# Designing a minibinder against a protein arginine phosphatase

The target is the low molecular weight protein arginine phosphatase of Bacillota, an enzyme that removes phosphate from phosphoarginine.

Target sequence: MEEVLNILFVCTGNTCRSVMAQGLFEKMWNEFPEKKIDIKAYSAGVGAVEGINASEEALEILRNEGIDLSHHRSSKVTKELVEKAHYIFTMTRIHKDILLSLYPEAREKIRLFPEYAGMNGREISDPYGRGLENYRLIAGEIKEALKEIMARLNIVGNKDKMLE

The site combines a helical surface with several neighbouring loops. A three-helix minibinder of 69 residues covers it with its first two helices.

Starting binder: QRDDAEEYYRRLAPIFARFIREARDHDLDPRQFERFTELIRLFENDDDISPDEARRRFRRFFRRVLAQR

Predicted complex (target, then binder):
């Protein structure tokens, strides 16, 4: 089976949370044992403009994890990205509701990231302007959610691409 | 408990979607876009702002953008 599962992480500006989620996912998925599918991760922002660098704090957190995303440039959420994605993971409920309003036809793909990871009642809070320690805490929350999501996607993606 | 929060965001989402589309149409320079993003973050981080206040702040932002053309 040579199918690729496309996942899209979404925050506001695509410079902080969704960038950290994408980078951490790519590293952790590369190291994940017994993969049954290929997964490709993307990120975008509901209020993003094209071509803005990731925040310095996000880049530093990622560098401490051995991840170099200095080449990252922000992308806006587009119809093309939404159609390509099999799952769209939003950092907060307001991001989810914005996407549902913009792309109502994609409602079944749009998931609150912590909720899909089984972390009910949680959101991935905005670290912008709150200092490096806050970015570190948020990155830790993202990693917790990613561990659960990777295991789930490896099972669900292997079975559900054709079934549902 | 969470029903009030869900109703609040349900009322805000169409407002945000409208103004996000409008921002995409306006060729904002980097500072204008940073201000727009900060305005969205304000509502993300403050659940006390009413839908009417949100609408007013977005309209004020875009009036300023248009006046600078």
């Amino acid at each position: 089976m040579e199918e690729v599962l496309n996942i899209l992480f979404v925050c506001t500006g695509n410079t902080c949370r969704s960038v950290m989620a994408q980078g951490l996912f790519e590293k952790m998925w590369n190291e994940f044992p017994e993969k049954k599918i290929d997964i490709k991760a993307y990120s975008a922002g509901v209020g993003a403009v094209e071509g803005i660098n990731a925040s310095e704090e996000a880049l530093e957190i990622l560098r401490n994890e051995g991840i170099d995303l200095s080449h990252h440039r922000s992308s806006k959420v587009t119809k093309e990205l939404v159609e390509k994605a099999h799952y769209i993971f939003t950092m907060t409920r307001i991001h989810k509701d914005i996407l549902l309003s913009l792309y109502p036809e994609a409602r079944e793909k749009i998931r609150l990231f912590p909720e899909y990871a089984g972390m009910n009642g949680r959101e991935i809070s905005d670290p912008y302007g709150r200092g490096l320690e806050n970015y570190r805490l948020i990155a830790g929350e993202i990693k917790e959610a990613l561990k659960e999501i990777m295991a789930r996607l490896n099972i669900v993606g292997n079975k559900d691409k054709m079934l549902e | 408990q969470r029903d009030d929060a869900e109703e609040y965001y349900r009322r805000l989402a169409p407002i945000f979607a409208r103004f996000i589309r409008e921002a995409r149409d306006h060729d904002l320079d980097p500072r204008q876009f940073e201000r727009f993003t900060e305005l969205i973050r304000l509502f993300e981080n403050d659940d006390d702002i009413s839908p009417d206040e949100a609408r007013r702040r977005f309209r004020r932002f875009f009036r300023r953008v248009l006046a600078q053309r």

Binder helix 1 lies along the target stretch from Arg93 to Leu102, while helix 2 meets target Thr12, Arg17, Gly47, Asp126 and Tyr128. Every structure and every effect on binding here is computed by a predictive model, and none is measured. Each design makes substitutions in the incumbent, the best binder so far, and is compared with it.

## The polar end of helix 2 and the middle of helix 1

The first design, E6D with R41I, is predicted to be damaging. Binder Glu6 has no steady contact, but Arg41 forms a salt bridge with target Asp126 and rests against Tyr128. Isoleucine cannot supply that charge, a plausible cause, although Asp6 may contribute. The model cannot place this variant reliably, so its new contacts are unknown.

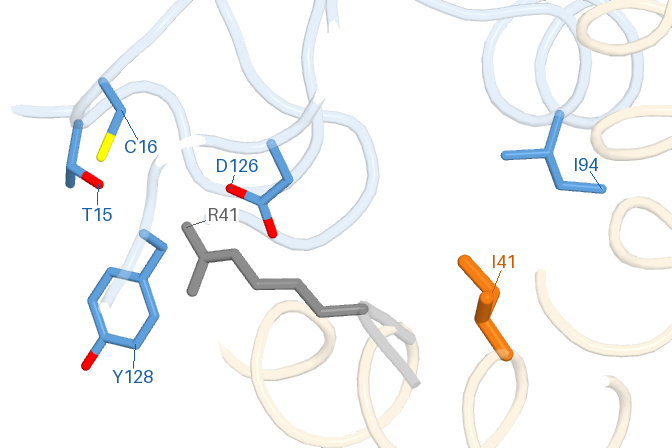
R41I is overlaid on the earlier pose near target Asp126 and Tyr128, with the old side chain gray, the new one orange and target residues blue. The close-ups each come from a single predicted structure, whose polar contacts are dashed; the text counts only contacts that most of the models share.

With F16L and E44Y, predicted affinity decreases. Binder Phe16 covers target Ile94 and Ile98, while Glu44 hydrogen-bonds to Thr12 and pairs with Arg17, despite lying near the like-charged Asp126. Leucine offers less surface and tyrosine replaces a charge with a bulky ring, so either could explain why no dependable pose emerges.

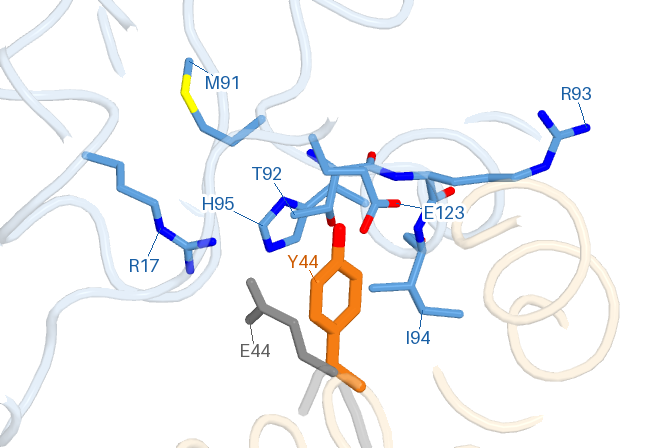
E44Y is overlaid on the earlier pose near target Arg17, Ile94 and His95.

R24K with E44D preserves both charges and is predicted to be damaging. Binder Arg24 donates a hydrogen bond to the backbone of target Val77. Lysine lacks its branched donor group, and aspartate reaches less far than Glu44 toward target Arg17. Geometry may therefore matter at either position, though the variant's placement is too uncertain to tell.

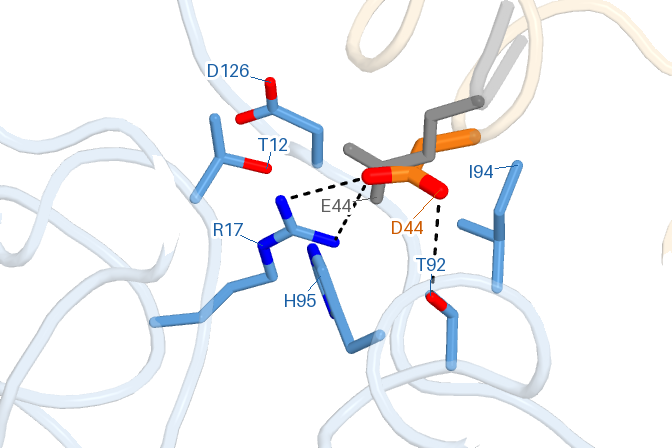
E44D is shown with target Thr12, Arg17 and Asp126.

I20K alone lowers predicted affinity. Binder Ile20 nestles against target Val46 and Ile98. Lysine would bring a charge between these nonpolar side chains, a likely reason the model no longer settles on a complex.

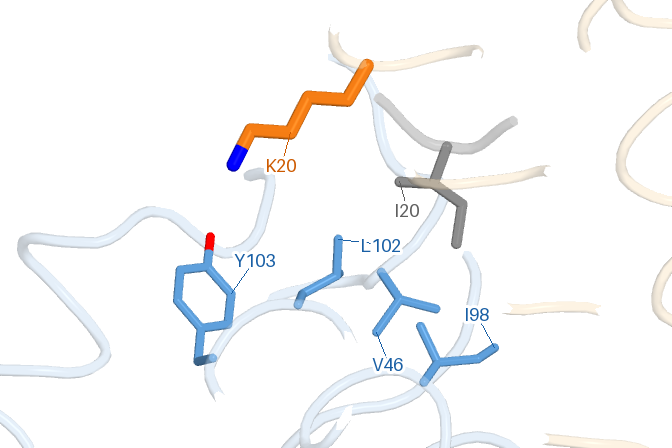
I20K is overlaid on the earlier pose beside target Val46 and Ile98.

E44M is predicted to be damaging. Methionine is about as long as glutamate but cannot reproduce its bonds to target Thr12 and Arg17, and the docking becomes uncertain. This single substitution, consistent with the Tyr44 and Asp44 designs, suggests that the position needs a carboxylate with sufficient reach.

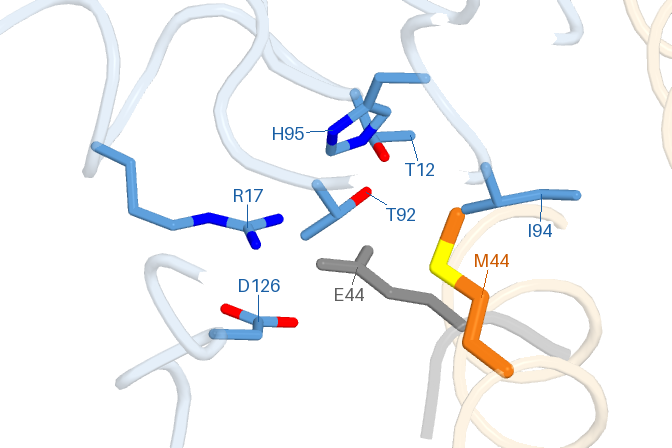
E44M is shown among target Thr12, Arg17 and His95.

## Helix 1 beside target Leu102

For R10E with A17G, predicted affinity decreases. Binder Arg10 only grazes target Asp97, but glutamate could repel it. Glycine removes the methyl group that Ala17 sets against target Leu102 and tends to loosen helices. With no trustworthy pose, these effects cannot be separated.

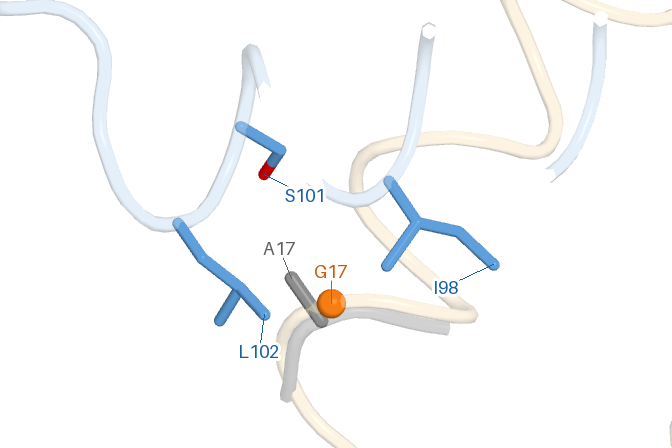
A17G is shown near target Ile98, Ser101 and Leu102.

R21A is predicted to be damaging. Binder Arg21 leans on target Leu102, a reminder that arginine's long stem can provide nonpolar packing. Alanine probably falls short of that contact, and the binder's position becomes ill-defined.

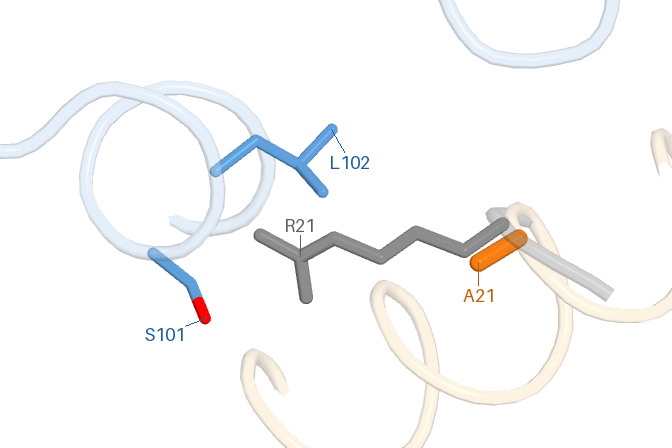
R21A is shown beside target Ser101 and Leu102.

Combining A17I and I40A decreases predicted affinity. Isoleucine might crowd target Leu102 where binder Ala17 fits, while alanine gives up the bulk that Ile40 presents to target Thr12. No reliable complex is available to distinguish these explanations, and the starting binder remains the incumbent.

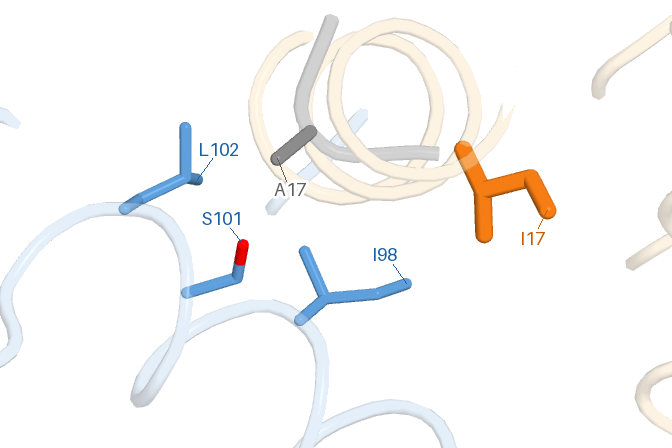
A17I is overlaid on the earlier pose near target Ile98, Ser101 and Leu102.

## The start of helix 1 and the binder's periphery

With Y9A, predicted affinity increases greatly. Binder Ala9 touches target Arg93 and Ile94, just as tyrosine does. Elsewhere, binder Ala13 gains packing against target Ile98, and Arg41 gains a hydrogen bond to Thr15. Removing the ring apparently lets both helices seat better. This design becomes the incumbent.

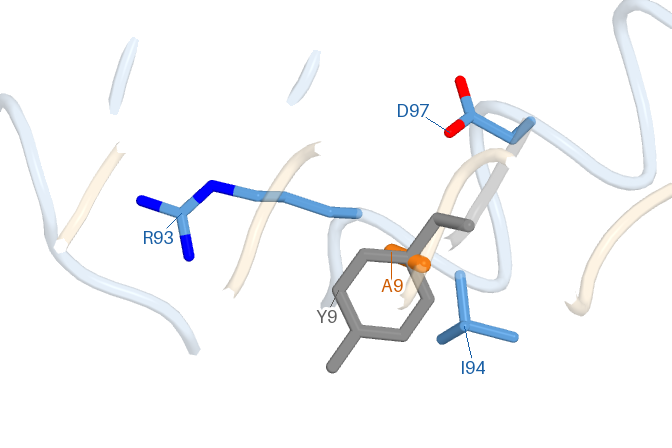
Y9A is shown against target Arg93, Ile94 and Asp97.

E38H with R64D is predicted to be advantageous, and both are carried forward. Neither position, in helices 2 and 3 respectively, touches the target steadily before or after. The contacts do not explain this gain.

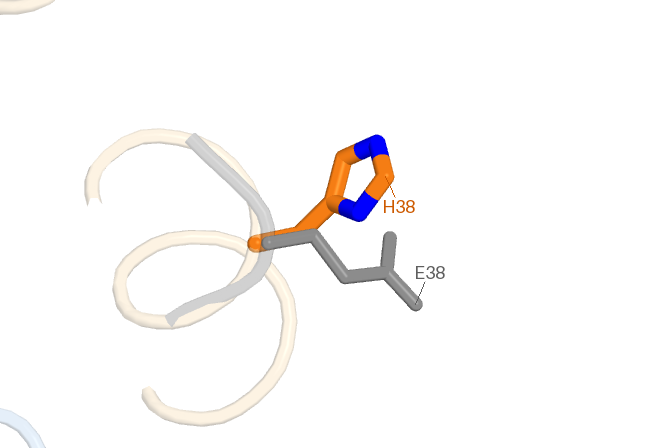
E38H is shown with no target residue close enough to draw.

A5R and P30K together increase predicted affinity, giving a new incumbent. Binder Ala5 has no lasting contact, whereas Arg5 reaches target Glu123 to form a salt bridge. Binder Pro30 only brushes target Val49, whereas Lys30 lies against Ile52. Both long side chains extend the interface, so neither can take sole credit.

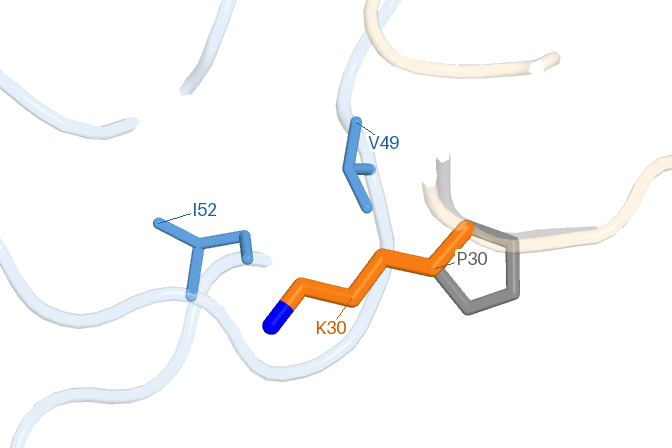
P30K is shown beside target Val49 and Ile52.

A9L with N45Y is predicted to be damaging, so neither is kept. Binder Leu9 retains target Ile94 but loses Arg93, and the salt bridge from binder Arg5 to target Glu123 disappears. Binder Tyr45 hydrogen-bonds to target Asp126, as Asn45 does in the incumbent. Renewed bulk at position 9 may displace helix 1, though Tyr45 is not cleared.

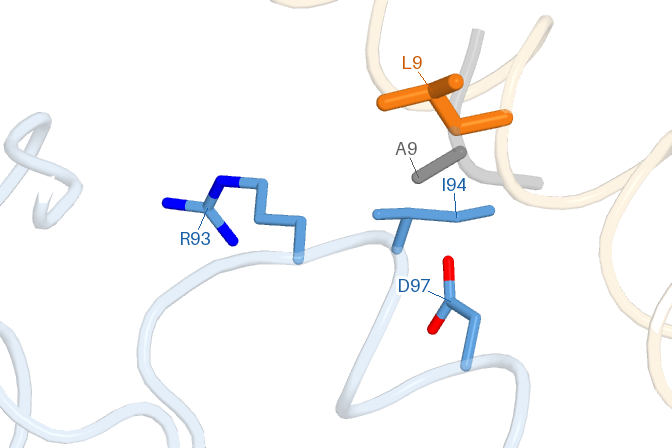
A9L is shown near target Arg93, Ile94 and Asp97.

## The Val49 loop and the Arg93 edge

F33M is predicted to be advantageous and joins the incumbent. Binder Phe33 contacts target Gly47, Ala48, Val49 and Lys76. Methionine keeps all but Lys76, while binder Glu44 loses its packing on target Ile94. Lost contacts do not explain a gain, but a flexible side chain may fit this loop more comfortably than a rigid ring.

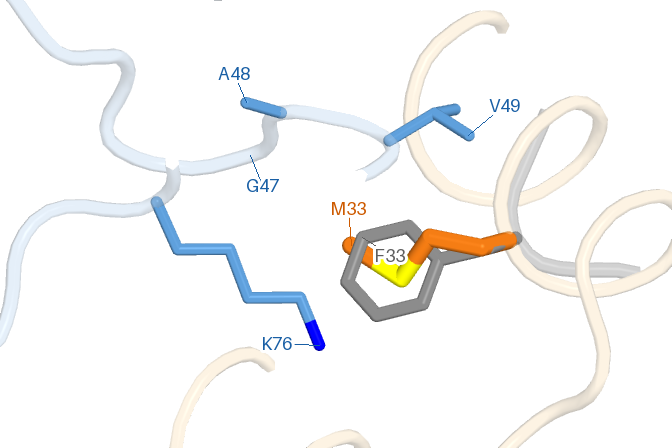
F33M is shown with target Gly47, Ala48, Val49 and Lys76.

When A9E accompanies K30M, predicted affinity decreases, and the incumbent stands. Binder Glu9 makes a salt bridge with target Arg93 and still touches Ile94, but also approaches the negative Glu123. Binder Met30 keeps target Ile52 while losing Val49, which Lys30 now also contacts. Repulsion, bulk or lost packing could outweigh the new ion pair.

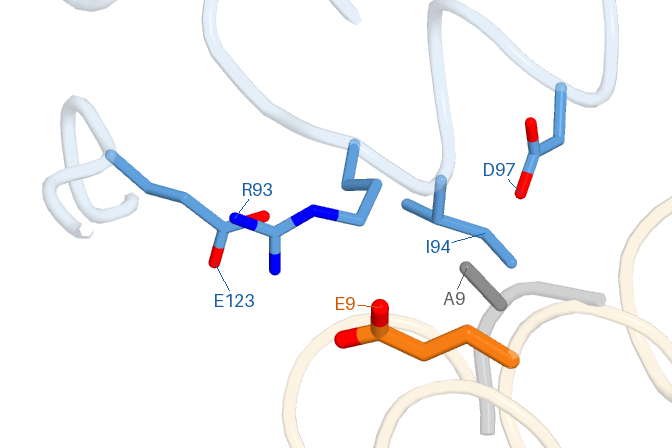
A9E is shown among target Arg93, Ile94 and Glu123.

K30S is predicted to be tolerated, with essentially no change, so lysine stays. Serine gives up target Ile52 and only skims Val49. Packing by binder Lys30 thus seems to add little, which hints that position 9 matters more in the preceding design.

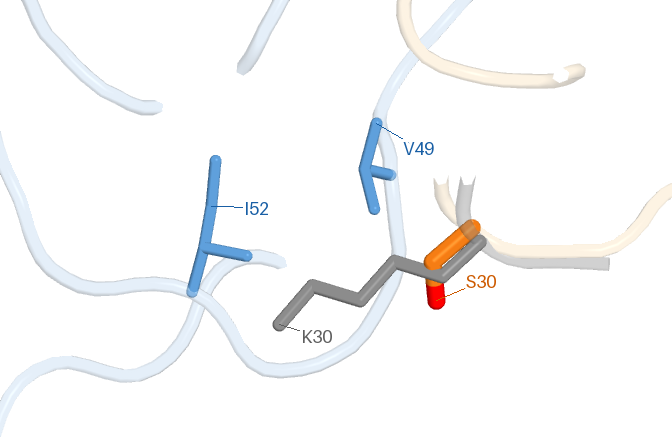
K30S is shown beside target Val49 and Ile52.

## Around target Ile94 and Thr12, and helix 3

With L12I and F43L, predicted affinity increases, and both enter the incumbent. Binder Ile12 packs against target Ile94, which Leu12 does not steadily reach. Position 43 stays out of contact, and binder Met33 loses target Ala48. The added nonpolar contact is a plausible cause, but Leu43 could act through the binder's own fold.

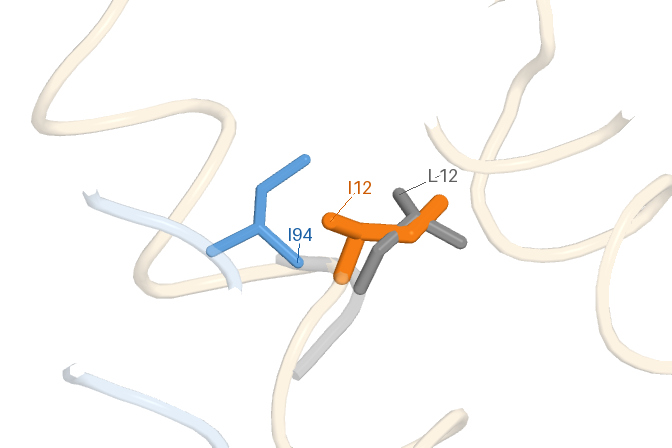
L12I is shown beside target Ile94.

E6D with A9K is predicted to be damaging and is set aside. Binder Glu6 by now packs and forms a salt bridge with target Arg93, and aspartate preserves both interactions. Binder Lys9, however, loses Arg93 and scarcely reaches Ile94. Binder Arg10 also comes near the positive Arg93 and loses its backbone hydrogen bond to target Asp97. The pattern again suggests that a larger residue at position 9 disturbs the helix.

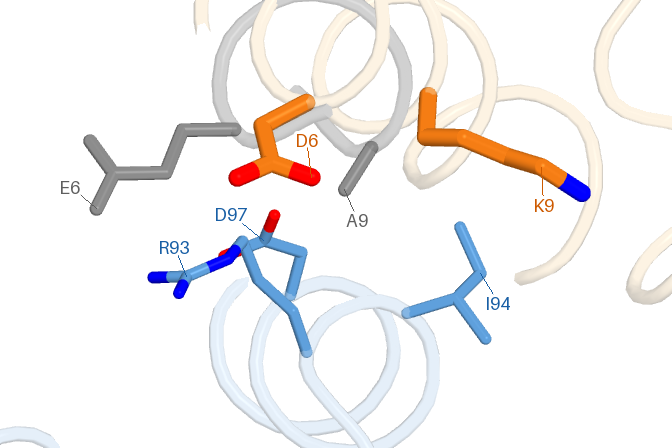
A9K and E6D are shown near target Arg93, Ile94 and Asp97.

F58L leaves predicted affinity about the same and is not adopted. Neither side chain at this helix 3 position makes steady contact with the target, consistent with the lack of effect.

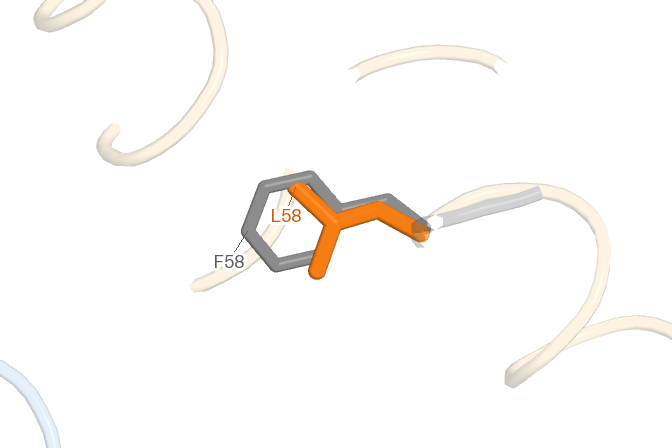
F58L is shown with no target residue within drawing range.

R2E with I40F is predicted to be tolerated, without a gain, so the incumbent is retained. Binder Arg2 hardly meets target Gly121, whereas Glu2 packs against it and hydrogen-bonds to its backbone. Binder Phe40 adds target Val46, Gly47 and Ile98 to the existing Thr12 contact. Binder Ile20 also gains target Leu102, and Glu44 packs on Thr12 but loses its salt bridge to Arg17. That loss may cancel the extra packing.

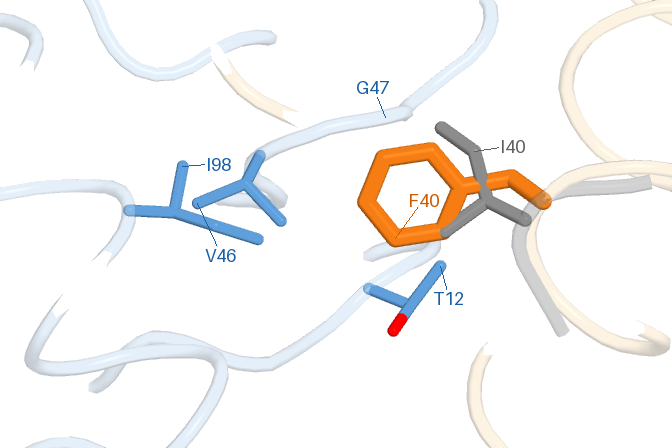
I40F is shown among target Thr12, Val46, Gly47 and Ile98.

## The whole interface

The best design carries A5R, Y9A, L12I, P30K, F33M, E38H, F43L and R64D. Its interface is modelled with confidence, and its predicted affinity is far above that of the starting binder.

Final binder: QRDDREEYARRIAPIFARFIREARDHDLDKRQMERFTHLIRLLENDDDISPDEARRRFRRFFRDVLAQR

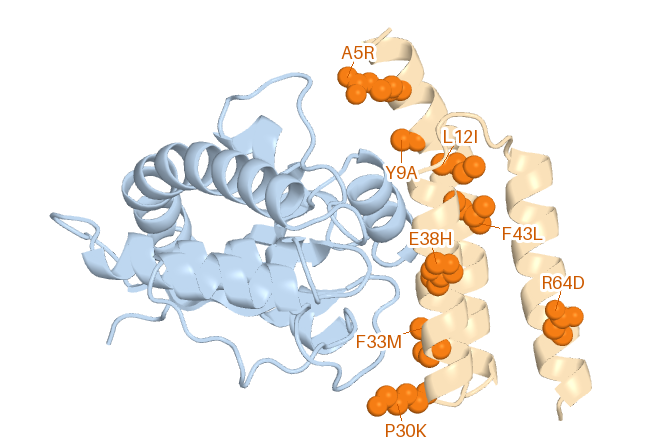
The final complex shows the target in pale blue and the binder in pale orange, with substituted side chains as orange spheres.

On helix 1, the predictions favor alanine at position 9, against target Arg93 and Ile94. They also favor a nonpolar face, here binder Ile12, Ala13, Phe16, Ala17 and Ile20, over target Ile94, Ile98, Leu102 and Val46, with the long Arg21 covering Leu102. Polar contacts flank this face: binder Glu6 pairs with target Arg93, Arg5 now bonds to the Gly121 backbone, and Arg24 bonds to Val77 and Tyr103.

On helix 2, the predictions favor methionine over phenylalanine at position 33, beside target Val49, and glutamate at position 44, engaging target Thr12, Arg17 and His95. Binder Ile40 and Arg41 pack on target Thr12, with Arg41 also bonding to Thr15, though substitutions at these positions are tested only in pairs. Positions 30 and 58 appear permissive.

The predictions argue against bulk at position 9, lysine at 20, trimming Arg21 to alanine and giving up the Glu44 carboxylate. They favor a close fit of both helices over simply adding contacts.